A phenylalanine on a helix is the landmark of this site on a DUF488 domain-containing protein from an unclassified Methanosarcina. The starting binder, a 116-residue nanobody, surrounds that ring with side chains from its framework and its CDR1 and CDR3 loops.

Target sequence: MEVKMLLETDFAHLKENISKNTEARFYVIMQHPPKYVRFNQIQECRILSPSDELLQKYKFGSVTWDGFKKKYLNDLKNPIARARIKFIAQESKVHDVYLVSDCDSEDYCYRILLQDAIENFK

Starting nanobody: EVQLVESGGGLVQAGGSLRLFCAASGFTFSDYYFAWLRQAPGKRREWVALINIGSKTFYADSVKDRFTISRDNAKNTVSLQMNSLKPEDTAIYFCARSGAGEGVLWGQGTQVTVSS

The predicted pose of the binder on its target:
């Protein structure tokens, strides 16, 4: 029995990952993703990305990681965001699900906070 | 070469106006967020204004309704219109670029001095 996984990819590897796993689902969690080739397995889910203001304040050093984390997790309490997280959590039980973001640091990426939130609904 | 060059700083009387410019080169301008930050003597750098890829703008409370950030994608420039200037606006002003998955690129800064 194959274990389904909550996975990560960037845009450079997106097409390759789709080709390797045609049953997988891909969620783009960015307010302004770069251009990419559209596939039916890809959905943009802006409600789950941090706001422009919050993300950029963090990148410019105007808010700490702890401050960013608290605000972002609070924003995810939005009923629409919660519904999307619940849906993705259920989907990740039967499909490999990729969260697509383009963070410049793996240790301090909002994608990890979202992964934890999704796993908590499983 | 990728760079941001600020200009338009100078000395101005309190209550006056000044317009800063930031010229960008070496990258695809329309793909990036831009911001203005400032650093007063003895203080840490603080965020002032942000303009996103879609030209939506955001401001620090201390400058809201007095400063306007704008971008010209055809000229590869970001500007900051500063009105009703106060002595506490005295600082070195920096232009900054931010993009997905990239670190921040900083300009060298331009001095703004507001005399009472």
């Amino acid at each position: 029995m194959e274990v389904k996984m909550l996975l990560e990819t960037d845009f450079a590897h997106l097409k390759e990952n789709i080709s390797k796993n045609t049953e997988a689902r891909f969620y783009v969690i960015m307010q302004h993703p770069p251009k990419y080739v559209r596939f039916n397995q890809i959905q943009e889910c802006r409600i789950l990305s941090p706001s422009d203001e919050l993300l950029q304040k963090y990148k410019f050093g105007s808010v700490t990681w702890d401050g960013f984390k608290k605000k972002y997790l609070n924003d995810l309490k939005n009923p629409i965001a919660r519904a999307r997280i619940k849906f993705i959590a259920q989907e990740s039980k039967v499909h490999d699900v990729y969260l697509v973001s383009d963070c410049d640091s793996e240790d301090y990426c909002y994608r990890i906070l979202l992964q934890d939130a999704i796993e908590n609904f499983k | 070469e990728v760079q941001l060059v600020e200009s338009g700083g100078g000395l101005v009387q309190a209550g006056g106006s000044l317009r800063l410019f930031c010229a960008a080169s070496g990258f695809t301008f329309s793909d990036y967020y831009f911001a203005w930050l400032r650093q007063a003597p003895g203080k840490r750098r603080e965020w002032v204004a942000l303009i996103n890829i879609g030209s939506k703008t955001f401001y620090a409370d201390s400058v809201k309704d007095r400063f306007t950030i704008s971008r010209d994608n055809a000229k590869n420039t970001v500007s900051l219109q500063m009105n009703s200037l106060k002595p506490e606006d005295t600082a070195i002003y920096f232009c900054a670029r931010s993009g997905a998955g990239e670190g921040v690129l900083w300009g060298q800064g331009t001095q703004v001095t507001v005399s009472s």

All structures and binding outcomes here are computed, not measured. Residues are numbered sequentially along each chain, not by an antibody scheme. Every mutant is made from the working design, meaning the best nanobody so far.

Should the Asn52Arg and Ile53Thr mutant be considered a downgrade from the starting design?

Prediction: Yes, a large one. In CDR2, Asn52 hydrogen-bonds to the target's Asp52, and Ile53 grazes its His32. Arginine might seem a good partner for aspartate, but the mutant has no reliable placement on the target, perhaps because the longer side chain does not fit.

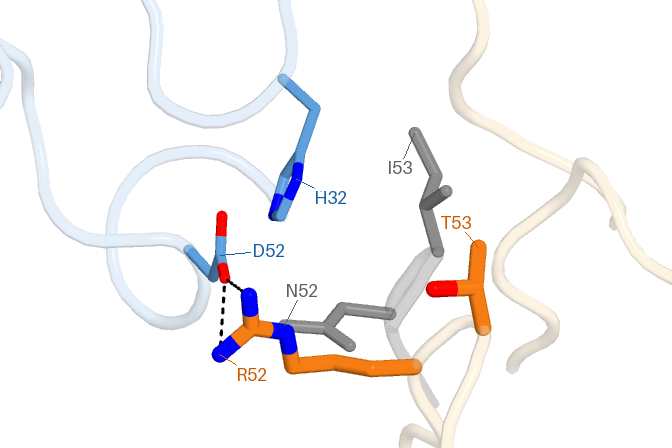
Asn52Arg and Ile53Thr near target His32 and Asp52, with old side chains gray, new ones orange and target residues blue. Dashes in these pictures mark polar contacts in a single prediction; the text counts only contacts that most of the models share.

Tyr33Lys with Gly99Leu would impair recognition of the target. True?

Prediction: True, and severely. Tyr33 in CDR1 lies against target His32, Asp52 and Gln56 and hydrogen-bonds to the aspartate, while the backbone of Gly99 in CDR3 bonds to target Lys59. No convincing complex remains, which could reflect the lost ring, crowding by leucine, or both.

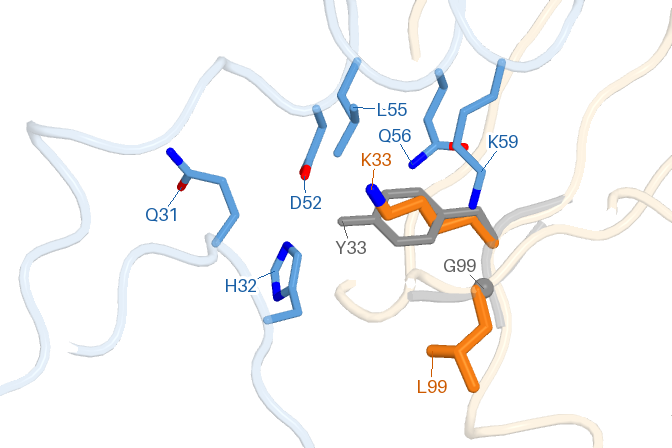
Tyr33Lys and Gly99Leu, overlaid on the earlier pose, near target His32, Asp52, Gln56 and Lys59.

What would you expect from Glu102Phe and Val104Phe in CDR3?

Prediction: Expect much weaker binding. The Glu102 backbone hydrogen-bonds to target Lys59, and Val104 nestles against that lysine and the landmark Phe60. The mutant's position is uncertain, so a ring may be too bulky for the space valine fills.

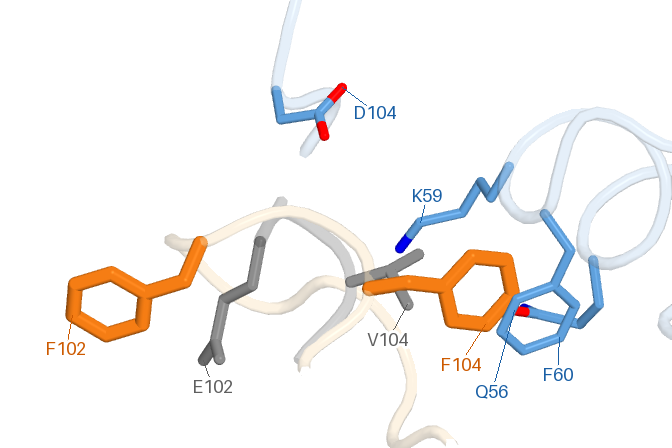
Glu102Phe and Val104Phe, overlaid on the earlier pose, near target Lys59 and Phe60.

What do Tyr33Lys and Gly103Thr do to the strength of the complex?

Prediction: They greatly weaken the modelled complex, leaving no dependable arrangement. Gly103 only brushes target Asp104. Trading the well-connected Tyr33 ring for flexible lysine is again a suspect, though threonine could also disturb CDR3.

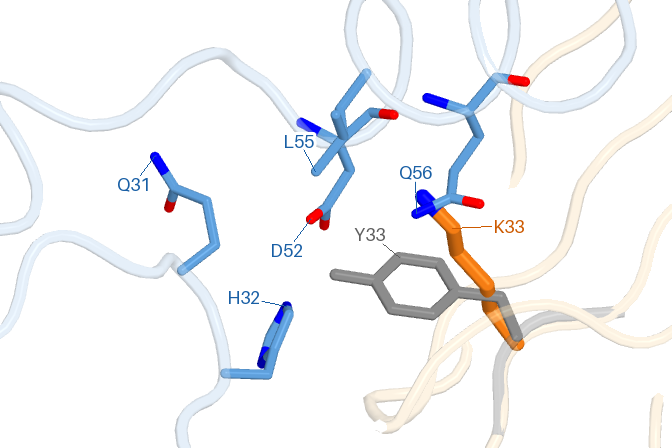
Tyr33Lys, overlaid on the earlier pose, near target His32, Asp52 and Gln56.

Is the mutant with Phe58Tyr and Ala96Pro a downgrade?

Prediction: No, an upgrade, and both mutations enter the working design. In CDR2, Phe58 touches target Asp52 and Glu53, whereas tyrosine touches only Glu53. Proline keeps alanine's contact with target Phe60. The contacts do not explain the gain, although proline may steady the base of CDR3 and a hydroxyl may suit the acidic surroundings.

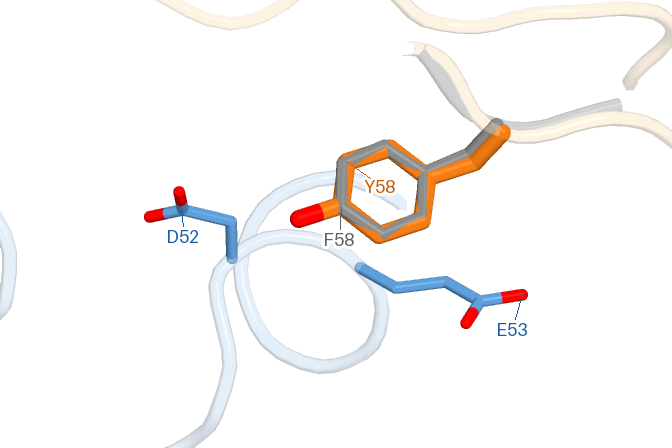
Phe58Tyr beside target Asp52 and Glu53.

Is it true that Glu102Asp with Val104Tyr would impair recognition?

Prediction: True, recognition would suffer badly. Aspartate keeps the charge at binder position 102, yet the nanobody finds no clear seat. This adds to the suspicion that an aromatic residue at 104 crowds target Lys59 and Phe60, though neither mutation is tested alone.

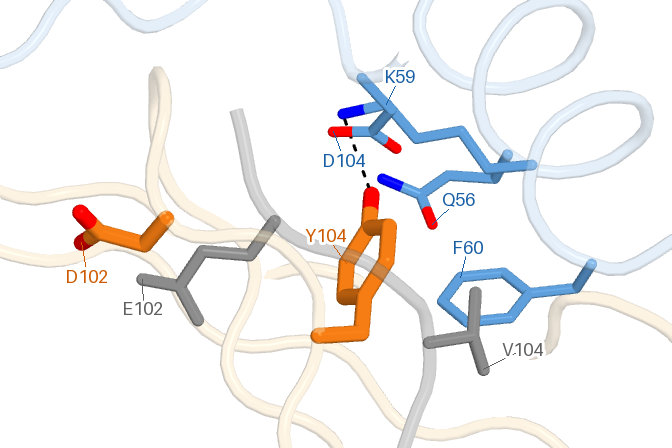
Glu102Asp and Val104Tyr near target Lys59, Phe60 and Asp104.

What should we expect if the binder takes on Tyr33His and Val104Pro?

Prediction: Expect stronger binding, and both are carried forward. Histidine gives up tyrosine's hydrogen bond to target Asp52 for one to Gln56. Proline, compact and nonpolar like valine, stays against target Lys59 and Phe60. Binder Asn52 and Ile53 also settle against target Asp52 and His32 respectively, possibly because the smaller ring lets CDR2 approach.

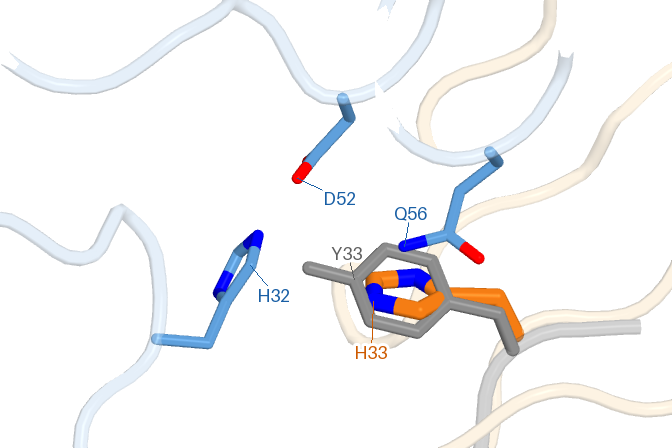
Tyr33His among target His32, Asp52 and Gln56.

How do Gly99Asp and Pro104Ser affect the strength of the complex?

Prediction: Its computed strength falls sharply, and no trustworthy binding mode emerges. Aspartate could in principle pair with target Lys59, but it may disrupt the backbone hydrogen bond that glycine already makes there. Serine also offers target Phe60 less nonpolar surface than proline does.

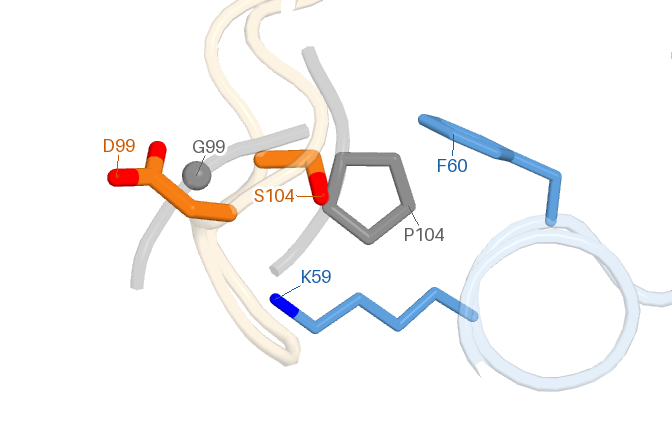
Gly99Asp and Pro104Ser beside target Lys59 and Phe60.

Would His33Lys with Ser98Lys be a step down from the working design?

Prediction: Yes, a long step down. His33 and Ser98 both hydrogen-bond to target Gln56, and the serine also bonds to Lys59 and touches Phe60. The mutant cannot be placed with confidence. Lysines probably overshoot these short links, and they bring positive charge near target Lys59.

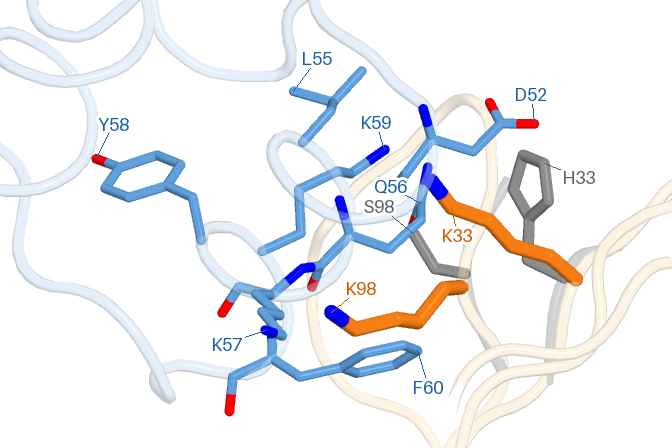
His33Lys and Ser98Lys, overlaid on the earlier pose, near target Gln56, Lys59 and Phe60.

Asn52Gln, Gly99Ser and Gly101Arg together would impair recognition. True?

Prediction: True, by a wide margin. Every residue grows: one that bonds to target Asp52, one whose backbone bonds to Lys59, and one that skims the target loop from Asp102 to Asp104. Crowding is plausible, but without a settled structure the cause stays open.

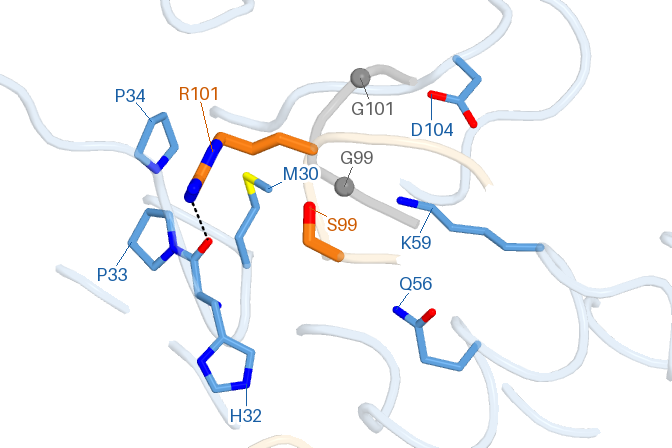
Gly99Ser and Gly101Arg near target Met30, Pro34, Lys59 and Asp104.

What would you expect of Ile53Phe combined with Ser98Gly?

Prediction: Expect far weaker binding, with no well-defined complex. Glycine removes the hydroxyl from a position that hydrogen-bonds to target Gln56 and Lys59, and it may loosen CDR3. Phenylalanine may also fit against target His32 less well than isoleucine.

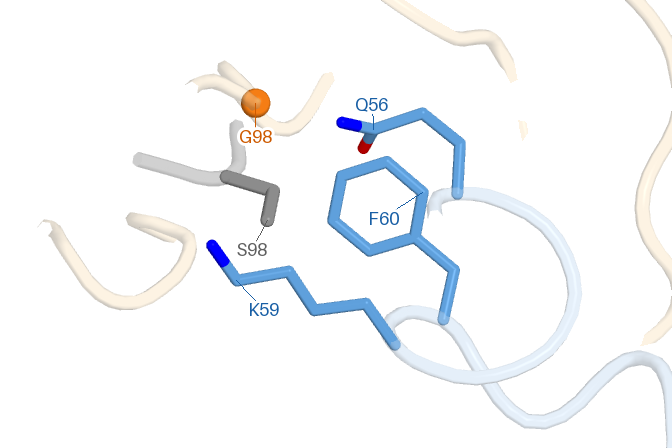
Ser98Gly beside target Gln56, Lys59 and Phe60.

What do Asn52Asp and Gly101Phe do to the complex?

Prediction: They lower its modelled strength. Phenylalanine gains contact with target Phe11, Met30, Pro34 and Asp102, a largely nonpolar patch. However, the binder's new aspartate puts a negative charge beside the target's Asp52 in place of a hydrogen bond, and Ser98 loses its bond to target Lys59. These costs seem to outweigh the added packing.

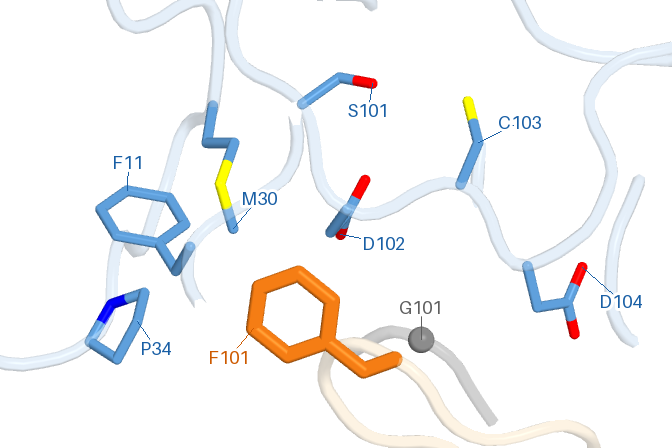
Gly101Phe near target Phe11, Met30, Pro34 and Asp102.

Should Gly101Ser with Pro104Glu count as a downgrade?

Prediction: Yes, a major one, with no credible docking. Gly101 makes only glancing contact, whereas Pro104 rests on target Lys59 and Phe60. Burying a carboxylate against that ring could cost more than attraction to the lysine repays.

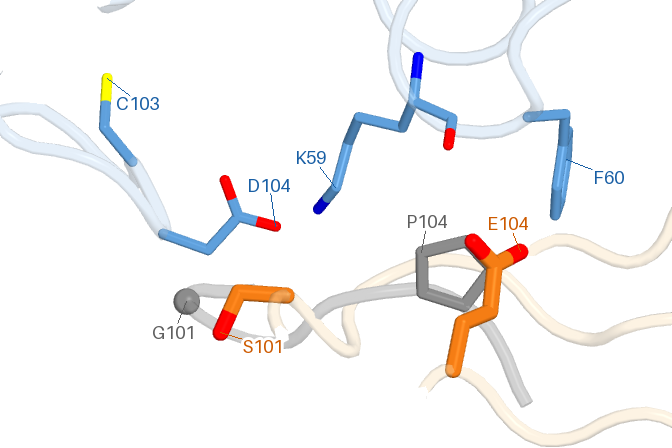
Gly101Ser and Pro104Glu, overlaid on the earlier pose, near target Lys59, Phe60 and Asp104.

Is it true that Tyr58Ile and Ser98Glu would harm recognition?

Prediction: True, greatly. Isoleucine removes the ring lying against target Glu53, and glutamate puts a longer, charged group where serine fits among target Gln56, Lys59 and Phe60. The mutant's contacts are unresolved, but position 98 may have little room for charge of either sign.

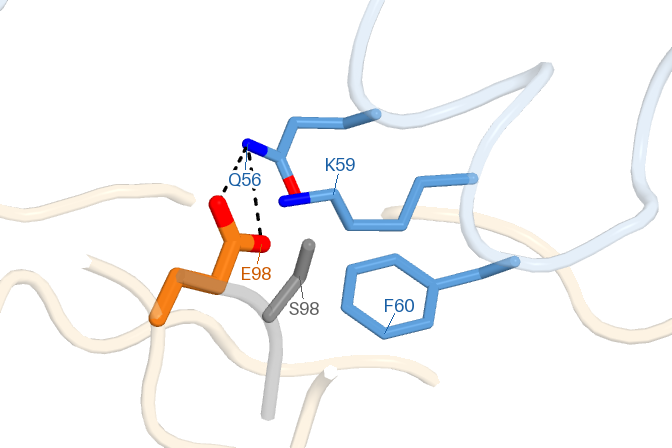
Ser98Glu beside target Gln56, Lys59 and Phe60.

What would you expect after Ala35Met, Leu50Tyr and Ser98Asn?

Prediction: Expect a steep loss of binding. Ala35 and Ser98 border target Phe60, and Leu50 leans on target Gln56. Enlarging all three probably overfills the space that receives the target helix, though no reliable structure confirms this.

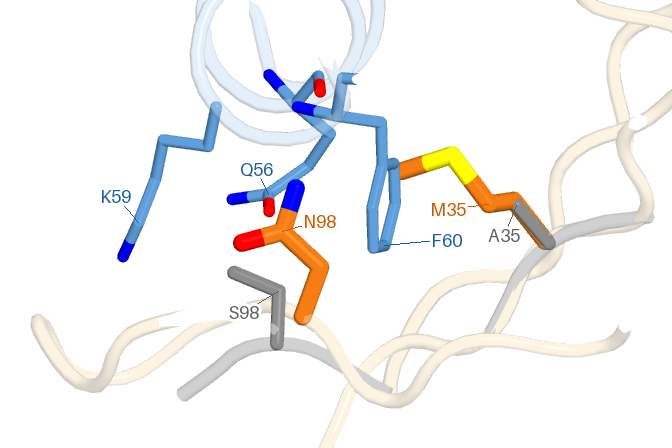
Ala35Met and Ser98Asn, overlaid on the earlier pose, near target Gln56, Lys59 and Phe60.

How do His33Leu, Tyr58Gln and Gly99Thr change the strength of the complex?

Prediction: They weaken the computed complex drastically and leave its geometry in doubt. Leucine cannot reproduce histidine's hydrogen bond to target Gln56, glutamine offers no ring to Glu53, and branched threonine may distort the backbone that meets Lys59. Any of these could be responsible.

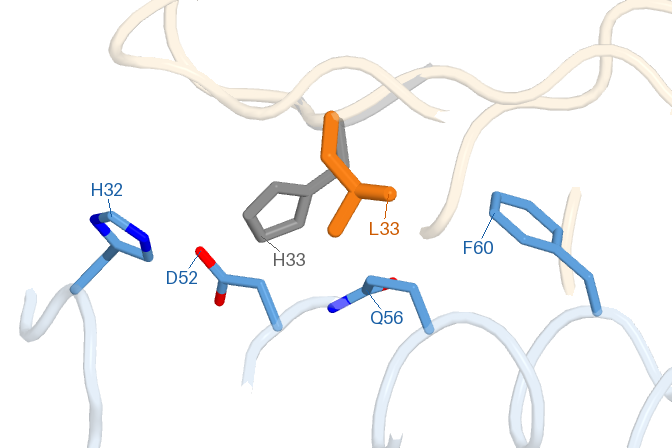
His33Leu, overlaid on the earlier pose, near target His32, Asp52 and Gln56.

Is the mutant carrying Lys56Gly, Ala100Tyr and Gly101Asn a downgrade?

Prediction: No, an upgrade, and all three join the working design. Ala100 touches only target Asp102. Tyrosine keeps that contact, spreads over target Phe11, Met30 and Pro34, and hydrogen-bonds to the Phe11 backbone, a natural role for a ring with a polar tip. Asn101 bonds through its own backbone to target Asp102 and also bonds to the backbone of Cys103.

These gains apparently outweigh the loss of the bonds from binder Ser98 and Glu102 to target Lys59. Binder position 56, in CDR2, has no lasting contact before or after, so its share is unknown.

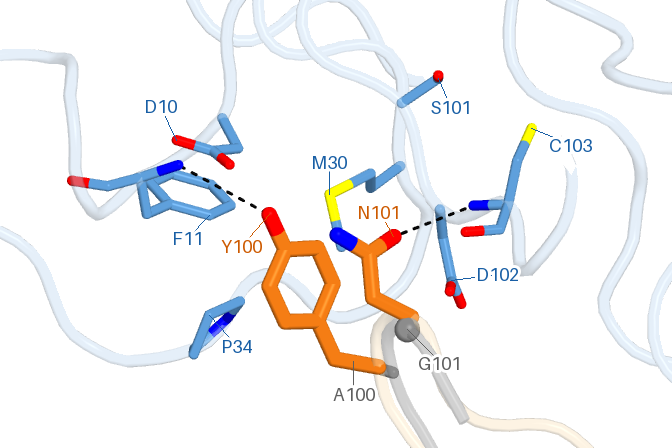
Ala100Tyr and Gly101Asn near target Phe11, Met30, Pro34, Asp102 and Cys103.

Leu50Ile, Asn52Leu and Gly103Arg would impair recognition. True?

Prediction: True, severely, even though arginine forms a salt bridge with target Glu106. Isoleucine still touches target Gln56, but leucine sits against target Asp52 without asparagine's hydrogen bond. Depriving that carboxylate of its polar partner is a likely cost.

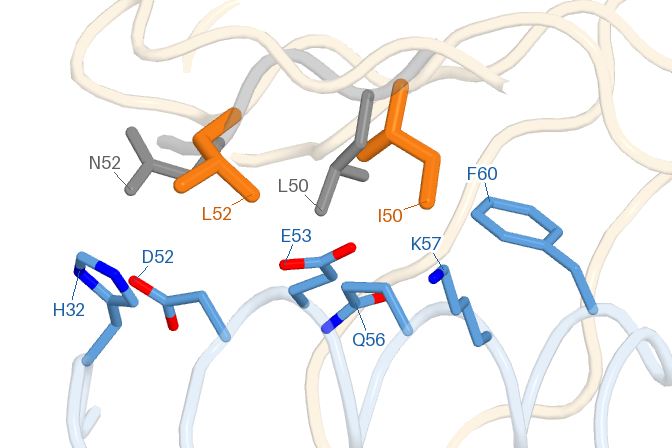
Leu50Ile and Asn52Leu near target Asp52, Glu53 and Gln56.

What would you expect from Ser98Asn with Tyr100Val?

Prediction: Expect much weaker binding, with no secure placement. Valine lacks the reach and hydroxyl that tyrosine brings to the patch around target Phe11. Asparagine, though polar, may be too large for serine's spot between target Gln56 and Phe60.

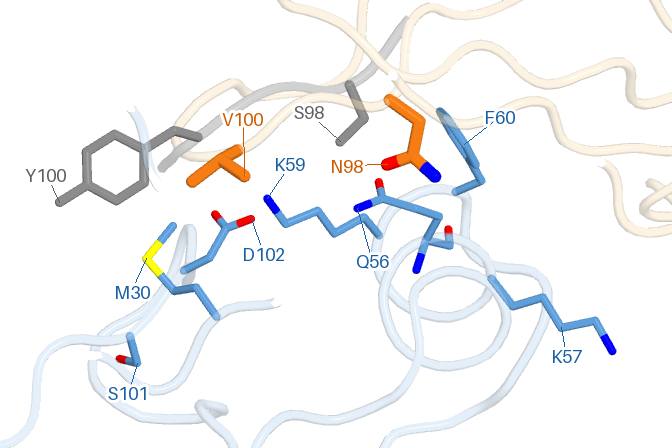
Ser98Asn and Tyr100Val, overlaid on the earlier pose, near target Met30, Gln56, Phe60 and Asp102.

The best design overall carries Tyr33His, Lys56Gly, Phe58Tyr, Ala96Pro, Ala100Tyr, Gly101Asn and Val104Pro. It is predicted to bind far better than the starting nanobody, through a confidently modelled interface.

Final nanobody: EVQLVESGGGLVQAGGSLRLFCAASGFTFSDYHFAWLRQAPGKRREWVALINIGSGTYYADSVKDRFTISRDNAKNTVSLQMNSLKPEDTAIYFCPRSGYNEGPLWGQGTQVTVSS

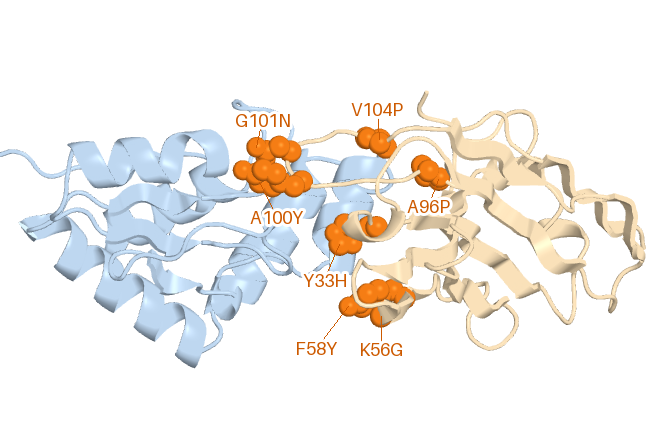
The whole final complex, with the target pale blue, the binder pale orange and side chains that differ from the start as orange spheres.

What does this target want from a binder? The predictions favor a snug, mostly nonpolar cradle for its Phe60, built from binder Ala35, Leu37, Pro96, Pro104 and Trp106. Along the same helix they favor neutral hydrogen-bonding partners: binder His33 and Ser98 for target Gln56, Asn52 for target Asp52, and the Gly99 backbone for target Lys59. Binder Trp47, Ile53 and Tyr58 add packing against target Lys57, His32 and Glu53 respectively. On the neighboring loops, they favor a tyrosine at binder position 100 to cover target Phe11, Met30 and Pro34, with Asn101 bonding to target Asp102 and Cys103.

The predictions disfavor mutants that replace binder Asn52, Ser98 or Gly99, put lysine or leucine at 33, or put an aromatic, polar or charged side chain at 104. Adding a charge opposite to a nearby target charge is no shortcut here. Because every mutant combines changes, these preferences for single positions remain inferences.